Mutating a nanobody against a DUF11 domain protein

The target is a DUF11 domain-containing protein from Balneolaceae: MKHLFFLTVLLLSSAAVVTAQDAAVSSELKAYLITVDENGNENATEVTEVEPGQTIEYRLTYQNNLPEGISDLTPILPIPLEMIYQEGSADPEVSKVSLTQNEQDFQEIPITREVTLQNGEVEEQVVPASEYRRLQWVIPSLQSGESITLSARAKVIEN

The starting nanobody, numbered sequentially like the target, is: QVQLQESGGGLVAAGGSLRLSCAASGNIPSFNEMGWYRQAPGKERELVASITEYGLAFYADSVKGRFTISRDNAKNTVYLAMASLKPEDTAVYYCAAEADDGDGESPPDPRGYNYWGQGTQVTVSS

Co-folded model of the target and the binder:
């Protein structure tokens, strides 16, 4: 009787060890419609659908649920295909971005590339924010129980 | 290898309803965006609706208020509920998804979708 019950408890203990790992750092991404009232004040309203020309602010919240601190947290915000990143809007400032043609290659801004003009001359041009596909932050540390919220804005493309 | 598989297409009378489903199978990445495109004969493929992994939806003007996109991330499945169907909704409907593949096959179209289904026919009779 006790021997059989002890074996059942050991199996339950093994299952319990697996359950904790995915809750260690929680994240939440929300989208807010930004509007300006008649006094020039901005208002933010959480939304689930959007329309062309709207400005959307993303708020990404990370919480460290571990009993210890974590270092070098690297959040990534994908910009939806229907939107263009609003340059300078990230808070805190983004560390790196990736571009349409190389979405895995994160580079510090400003990004430049060589363009061959029609007369054959080569010019360095700054890559516009409309080509940014992913934003990346580096958060040096997040203490036990601490939360951080990152934000950035994008505009829904008119078509 | 990832495969997108549409279902729920068919023939329906004007004013009727259909529900399309698209399930991903194989070595599935995390999809940033899933959606539905359609192509009528002689026309270019157009966006119908798309939805991000956190539930933000985009709709073409022609379907707004009649169609509803949703997704179940646990099942890697996207749905299109179509109501008040019109003959002009007749088309092949394609499921599409966008993911970061690491070594990523760049899409030939700058729209950015890199996974596509085979399509399902929807025919709305007058």
């Amino acid at each position: 009787m006790k021997h059989l019950f002890f074996l059942t408890v050991l199996l339950l203990s093994s299952a319990a060890v697996v359950t904790a790992q995915d809750a260690a750092v929680s994240s939440e991404l929300k989208a807010y419609l930004i509007t300006v009232d008649e006094n020039g004040n901005e208002n933010a309203t959480e939304v689930t659908e959007v329309e062309p020309g709207q400005t959307i602010e993303y708020r990404l919240t990370y919480q460290n649920n571990l009993p210890e601190g974590i270092s070098d947290l690297t959040p990534i915000l994908p910009i939806p295909l229907e939107m263009i990143y609003q340059e300078g809007s990230a808070d805190p400032e983004v560390s790196k971005v990736s571009l349409t043609q190389n979405e895995q290659d994160f580079q510090e801004i400003p990004i430049t590339r060589e363009v061959t003009l029609q007369n054959g001359e080569v010019e360095e041009q700054v890559v516009p924010a409309s080509e940014y596909r992913r934003l990346q932050w580096v958060i040096p540390s997040l203490q036990s129980g601490e939360s951080i919220t990152l934000s950035a804005r994008a505009k829904v493309i008119e078509n | 290898q990832v495969q997108l598989q549409e279902s729920g297409g068919g023939l329906v009378a004007a004013g009727g309803s259909l529900r399309l489903s698209c399930a991903a199978s194989g070595n599935i990445p995390s999809f940033n965006e899933m959606g539905w495109y359609r192509q009528a004969p002689g026309k270019e493929r157009e966006l119908v609706a798309s939805i991000t992994e956190y539930g933000l939806a985009f709709y073409a003007d022609s379907v707004k208020g009649r169609f509803t996109i949703s997704r179940d991330n646990a099942k890697n499945t996207v749905y299109l509920a179509m109501a008040s169907l019109k003959p002009e909704d007749t088309a092949v409907y394609y499921c599409a998804a966008e993911a970061d593949d690491g070594d990523g096959e760049s899409p030939p179209d700058p729209r950015g979708y890199n996974y596509w289904g085979q399509g399902t026919q929807v025919t709305v009779s007058s």

Every structure and binding effect described here is a computed prediction, not a measurement.

What happens when the starting design, the first template, takes E33S and Y54A? In CDR1, Glu33 packs against target Leu81 and hydrogen-bonds to its backbone. In CDR2, Tyr54 rests on target Leu29 and Tyr58, hydrogen-bonding to the latter. Result: a large predicted loss, with no reliable pose. Shortening both side chains may remove too much support.

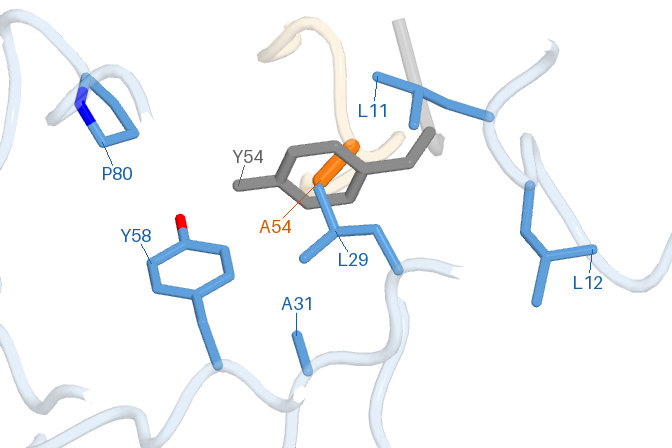
Y54A near target Leu29 and Tyr58, with the old side chain gray, the new one orange and target residues blue. Only one of the repeated predictions is pictured each time, with dashes for its possible hydrogen bonds; the discussion ignores those that don't recur across predictions.

How do Y54D, G102L and R111K fare? Besides replacing the same tyrosine, they alter CDR3, where Gly102 has no steady contact and Arg111 grazes target Leu81. Result: superior by the score, and all are carried forward. Asp54 keeps only target Leu29, Leu102 makes no steady contact, and Lys111 still grazes Leu81. The contacts do not explain the gain.

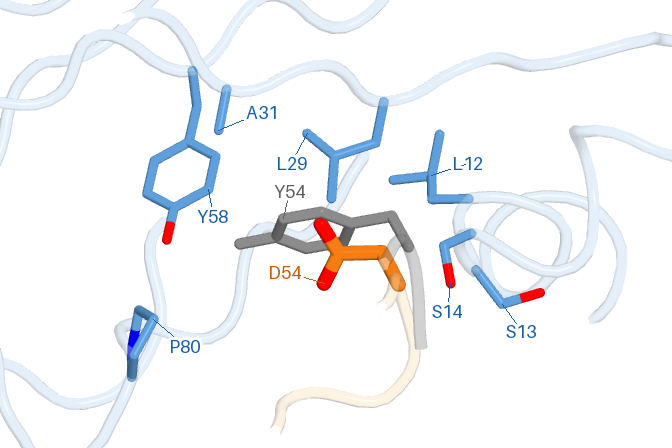
Y54D near target Leu29 and Tyr58.

What does D101Q do? Binder Asp101 in CDR3 packs against target Gln101, and their backbones hydrogen-bond. Result: no predicted change, so the template stays. The new glutamine makes a backbone hydrogen bond to target Glu103 instead. At target Arg134, binder Asn32 gains a hydrogen bond while Glu98 loses a salt bridge, so the exchanges may cancel.

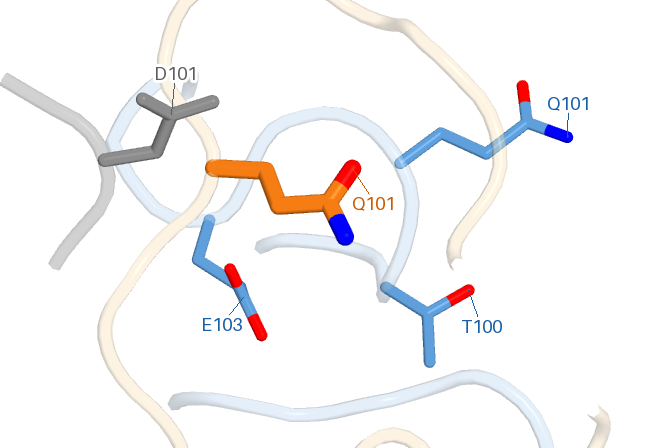
D101Q near target Gln101 and Glu103.

What about reversing one mutation with K111R? Lys111 only brushes target Leu81. Result: level by the score, and lysine stays. Arginine finds no steady partner, although binder Pro110 gains a backbone hydrogen bond to target Arg133. R111K therefore probably contributed little earlier.

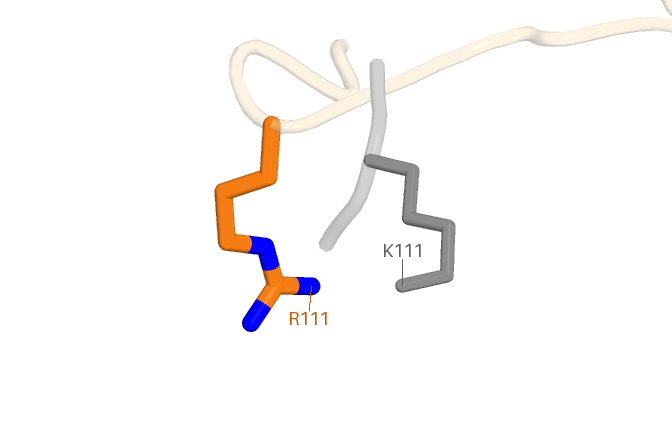
K111R, with the old binder overlaid on the new pose and no target residue close enough to draw.

How do D54Y and Y113P act together? Asp54 touches target Leu29, while Tyr113 in CDR3 packs against target Leu81 and hydrogen-bonds to Glu82. Result: a predicted gain, and both enter the template. Tyr54 recovers its packing and hydrogen bond with target Tyr58. Pro113 keeps the Leu81 contact without the hydrogen bond. The restored ring or a stiffer CDR3 could be responsible.

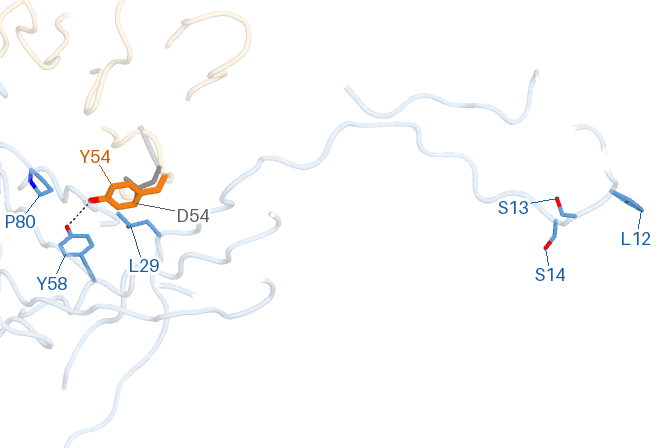
D54Y near target Leu29 and Tyr58.

What follows from Y54F, L56I and D100Y? Tyr54 meets target Leu29 and Tyr58. Leu56 in CDR2 nestles among target Ala31, Val47 through Val50, and Tyr58. Asp100 in CDR3 forms a salt bridge with target Arg134, close to the like-charged Glu103. Result: far inferior by the score. Phe54 loses target Tyr58, and Ile56 loses Val47, Glu49 and Tyr58. Tyr100 packs against target Gln101 and Arg134 but cannot form a salt bridge. Any of these could hurt.

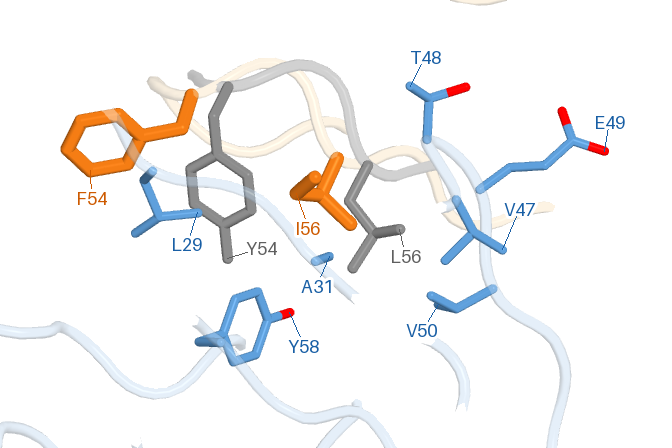
L56I and Y54F near target Leu29, Ala31, Val47 through Val50, and Tyr58.

What is the effect of G112L alone? Gly112 in CDR3 lies just within reach of target Leu81 and Gln101. Result: the variant is superior by the score and becomes the template. Leucine touches the same residues just as lightly, so contacts offer no explanation. Replacing a flexible glycine may steady the loop.

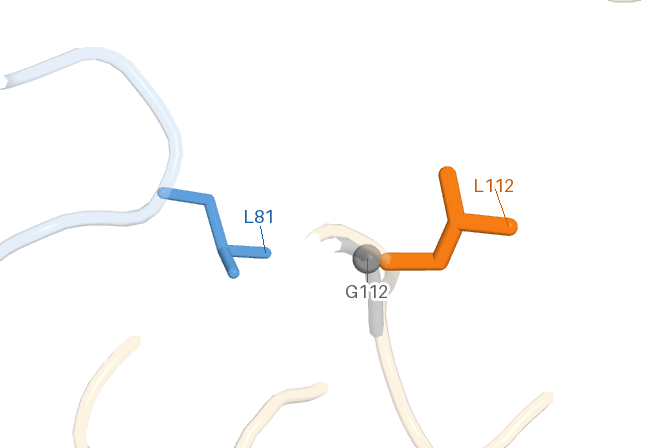
G112L near target Leu81, with the old binder overlaid on the new pose.

How do Y54F, Y59I and D100G compare with this template? Tyr54 hydrogen-bonds to target Tyr58, Tyr59 in CDR2 lies against target Glu49, and Asp100 pairs with target Arg134. Result: a predicted loss. The pose shifts, and although Ile59 still meets Glu49, Gly100 gives up the salt bridge. Phe54, lacking a hydroxyl, again retains only target Leu29. The missing polar bonds may matter, but their effects are not separated.

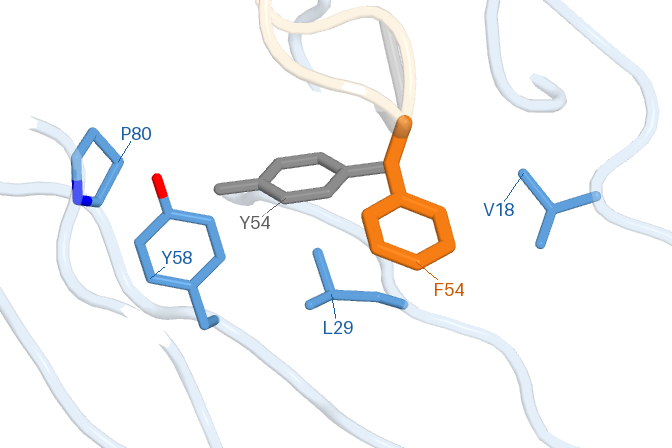
Y54F near target Leu29 and Tyr58.

What does L56S do? Leu56 fills the patch formed by target Ala31, Val47 through Val50, and Tyr58. Result: the predicted loss is large, and no dependable pose emerges. Small, polar serine probably cannot cover this largely hydrophobic surface. As the only mutation, it marks Leu56 as a likely anchor.

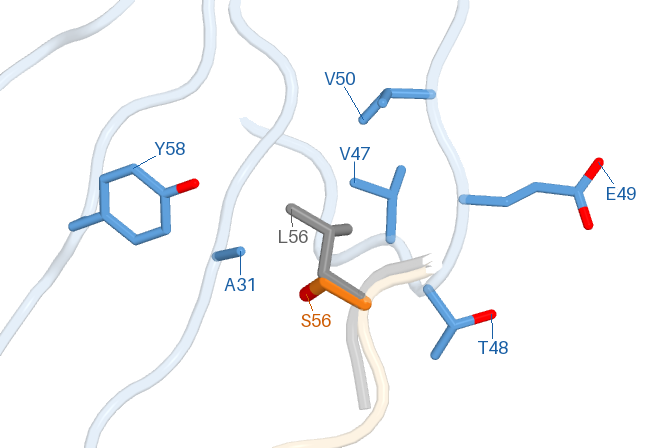
L56S overlaid on the template's pose, near target Ala31, Val47 through Val50, and Tyr58.

What about S50E, L56F and F58Y, all in CDR2? Ser50 hydrogen-bonds to target Glu82, and Leu56 occupies the patch just described. Binder Phe58 sits among target Val50, Pro80, Glu82, Met83 and Val156. Result: by the score this variant is far inferior, and its pose is uncertain. Glu50 may repel target Glu82, while the bulkier residues at 56 and 58 may crowd their sites.

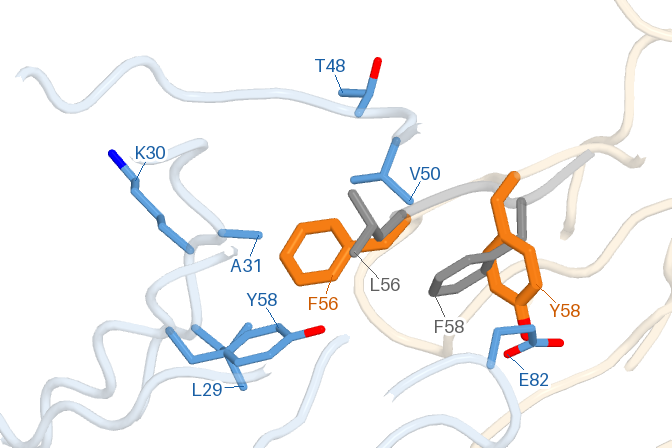
L56F and F58Y overlaid on the template's pose, near target Ala31, Val50, Tyr58 and Glu82.

How does S30D fare? Ser30 in CDR1 skims target Ala15. Result: neither a predicted gain nor a loss, and the template stands. Aspartate makes no steady contact, suggesting a peripheral position.

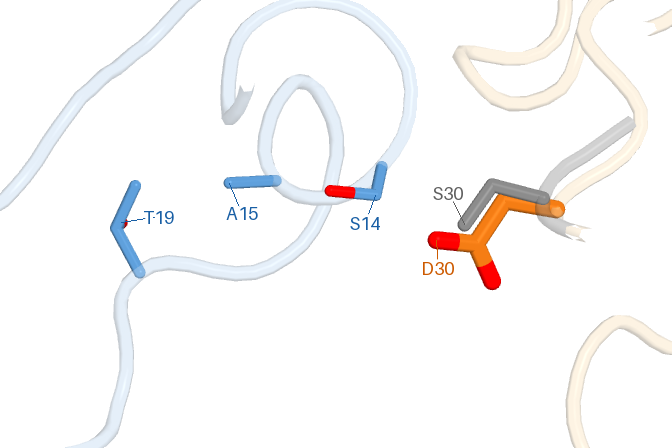
S30D near target Ser14 and Ala15.

What happens with E53L? Glu53 in CDR2 lightly touches target Leu11, Leu12 and Ser13. Result: about even by the score, so Glu53 stays. Leucine does not settle against the target's leucines. Neighboring binder Tyr54 loses its hold on target Tyr58, which suggests that this contact is not essential.

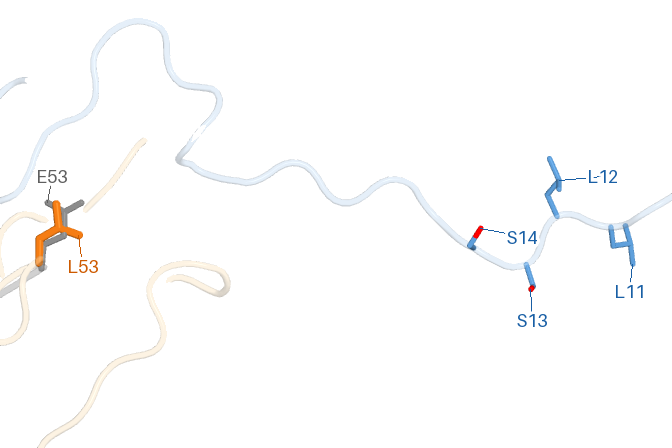
E53L near target Leu11 through Ser14.

What does F58L change? The ring of binder Phe58 spans target Val50, Pro80, Glu82, Met83 and Val156. Result: a large predicted loss. Leucine keeps Val50 and Glu82 but no longer reaches Pro80, Met83 or Val156, and a new salt bridge from binder Glu98 to target Arg133 does not compensate. Being hydrophobic seems insufficient here without the ring's breadth.

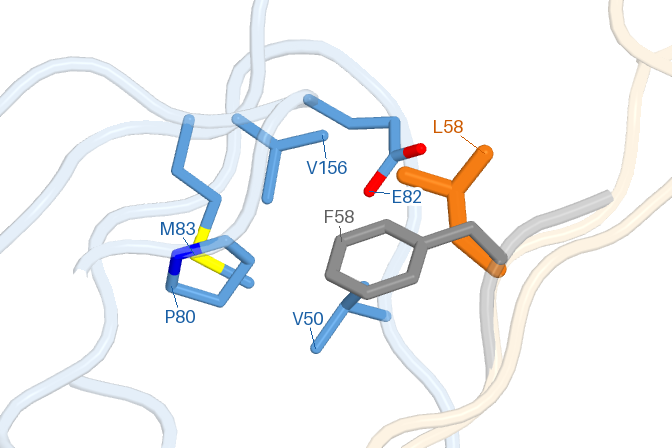
F58L near target Val50, Pro80, Glu82, Met83 and Val156.

How do E33Y, A57I and P107G combine? Glu33 packs against target Pro80 and Leu81 and bonds to the Leu81 backbone, despite the like-charged Glu82 nearby. The backbone of Ala57 in CDR2 pairs with target Thr48 and Val50. Pro107 in CDR3 rests on target Gln101. Result: far inferior to the template by the score. Tyr33 hydrogen-bonds to Glu82 but loses Pro80 and the backbone bond. Ile57 preserves the backbone pairing, while Gly107 loses Gln101. A poorer fit at 33 or a looser CDR3 could be the cause.

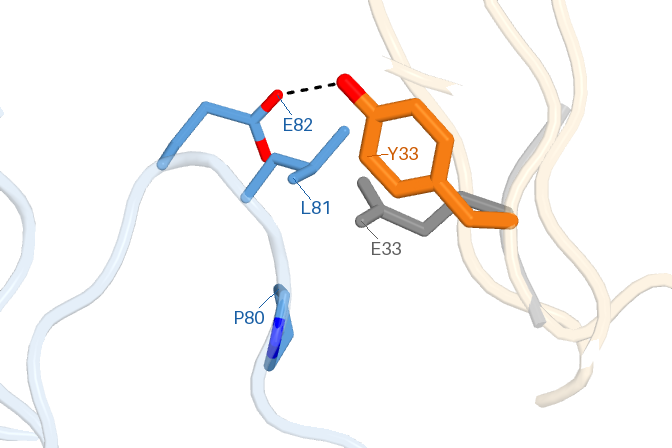
E33Y near target Pro80, Leu81 and Glu82.

What comes of Y59K and A99V? Tyr59 lies against target Glu49, and Ala99 in CDR3 grazes target Gln101 and Arg134. Result: the pair brings a predicted loss. Lys59 adds a salt bridge to Glu49, Val99 only brushes target Glu103, and binder Pro110 stops packing against target Arg133. A surface salt bridge may be worth little in water, or valine may disturb CDR3.

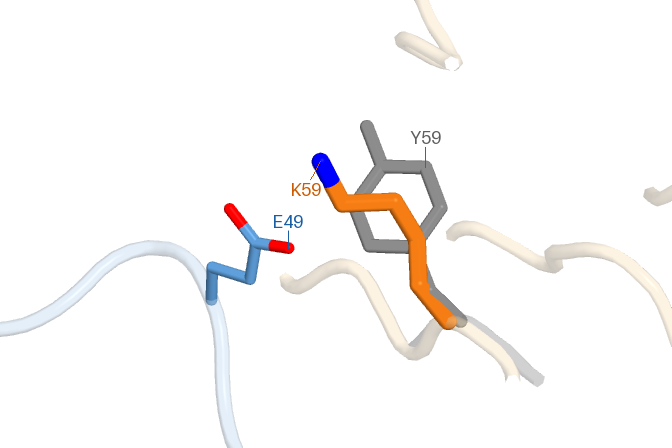
Y59K beside target Glu49.

What does E105Y do? Glu105 in CDR3 has only a faint contact with target Asn102. Result: the score is essentially unchanged, as is the template. Tyrosine finds no steady partner, so this side chain probably faces solvent.

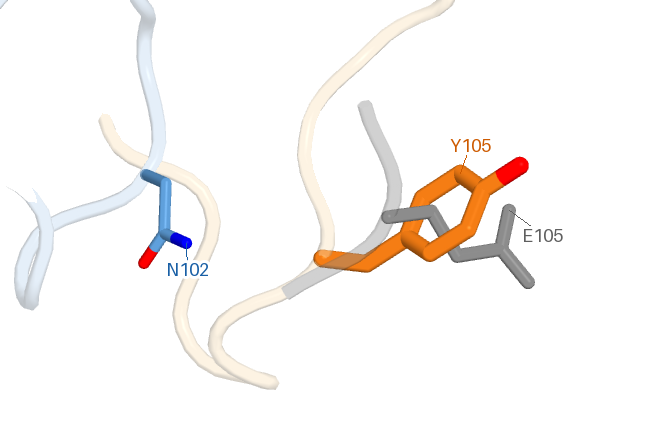
E105Y near target Asn102.

How does E53D compare? Glu53 skirts target Leu11 through Ser13. Result: a predicted tie, and glutamate stays. The shorter aspartate grazes target Leu11 and Ser14. Together with E53L, this suggests that neither length nor charge matters much here.

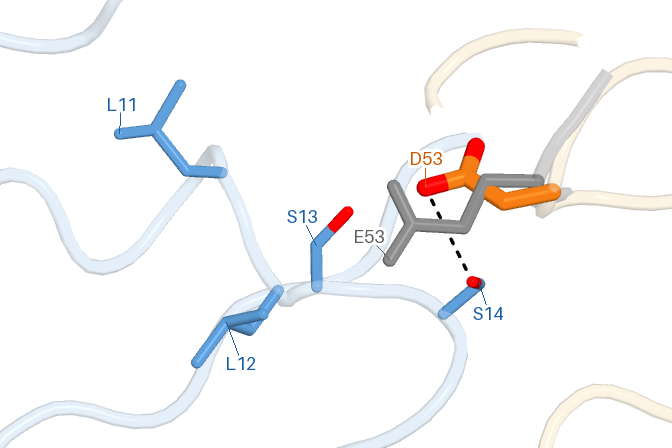
E53D near target Leu11 through Ser14.

What about G104N? Gly104 in CDR3 makes a backbone hydrogen bond to target Asn102. Result: on a par with the template by the score, and not adopted. Asparagine keeps that bond and adds packing against target Gln104, apparently too peripheral to help.

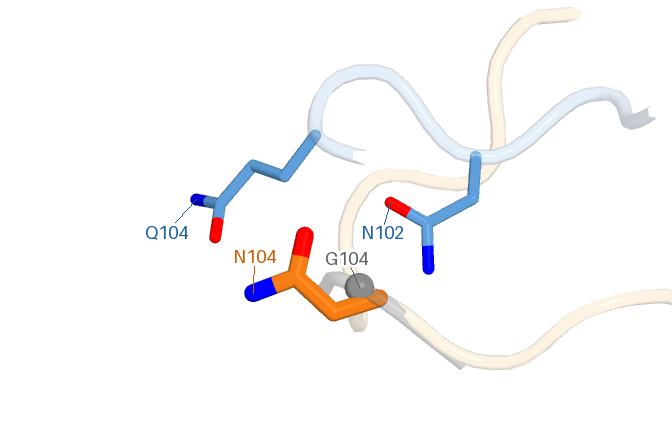
G104N near target Asn102 and Gln104.

The best design carries G102L, R111K, G112L and Y113P, with Tyr54 restored. It is far superior to the start by the score, and its modelled interface is confident. Its sequence is: QVQLQESGGGLVAAGGSLRLSCAASGNIPSFNEMGWYRQAPGKERELVASITEYGLAFYADSVKGRFTISRDNAKNTVYLAMASLKPEDTAVYYCAAEADDLDGESPPDPKLPNYWGQGTQVTVSS

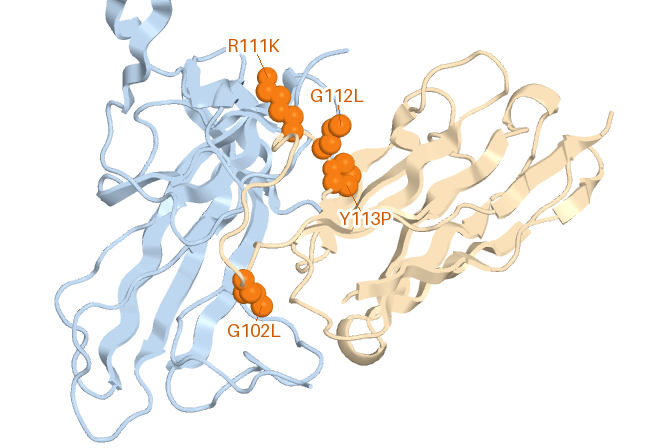
The final complex, with the target pale blue, the binder pale orange and side chains that differ from the start as orange spheres.

Against this target, the predictions favor a well-fitted hydrophobic CDR2. The clearest needs are leucine at binder position 56, against target Ala31, Val47 through Val50, and Tyr58, and phenylalanine at 58, reaching target Pro80, Met83 and Val156. Between them, the Ala57 backbone pairs with target Thr48 and Val50. Tyrosine suits position 54, although a design with aspartate there also brings a predicted gain.

The best model also keeps binder Glu33 at target Leu81, a small polar Ser50 at target Glu82, Tyr59 at target Glu49, and acidic residues at 98 and 100 facing target Arg134. None of these is tested alone. In CDR3, the predictions favor leucine over glycine at 112 and accommodate proline at 113, perhaps because both restrain the loop. Positions 30, 53, 101, 104, 105 and 111 tolerate the substitutions tried.

The predictions argue against shrinking Leu56 or Phe58 and, less directly, against enlarging them or placing an acid at 50. An added salt bridge or hydrogen bond does not by itself ensure a predicted gain.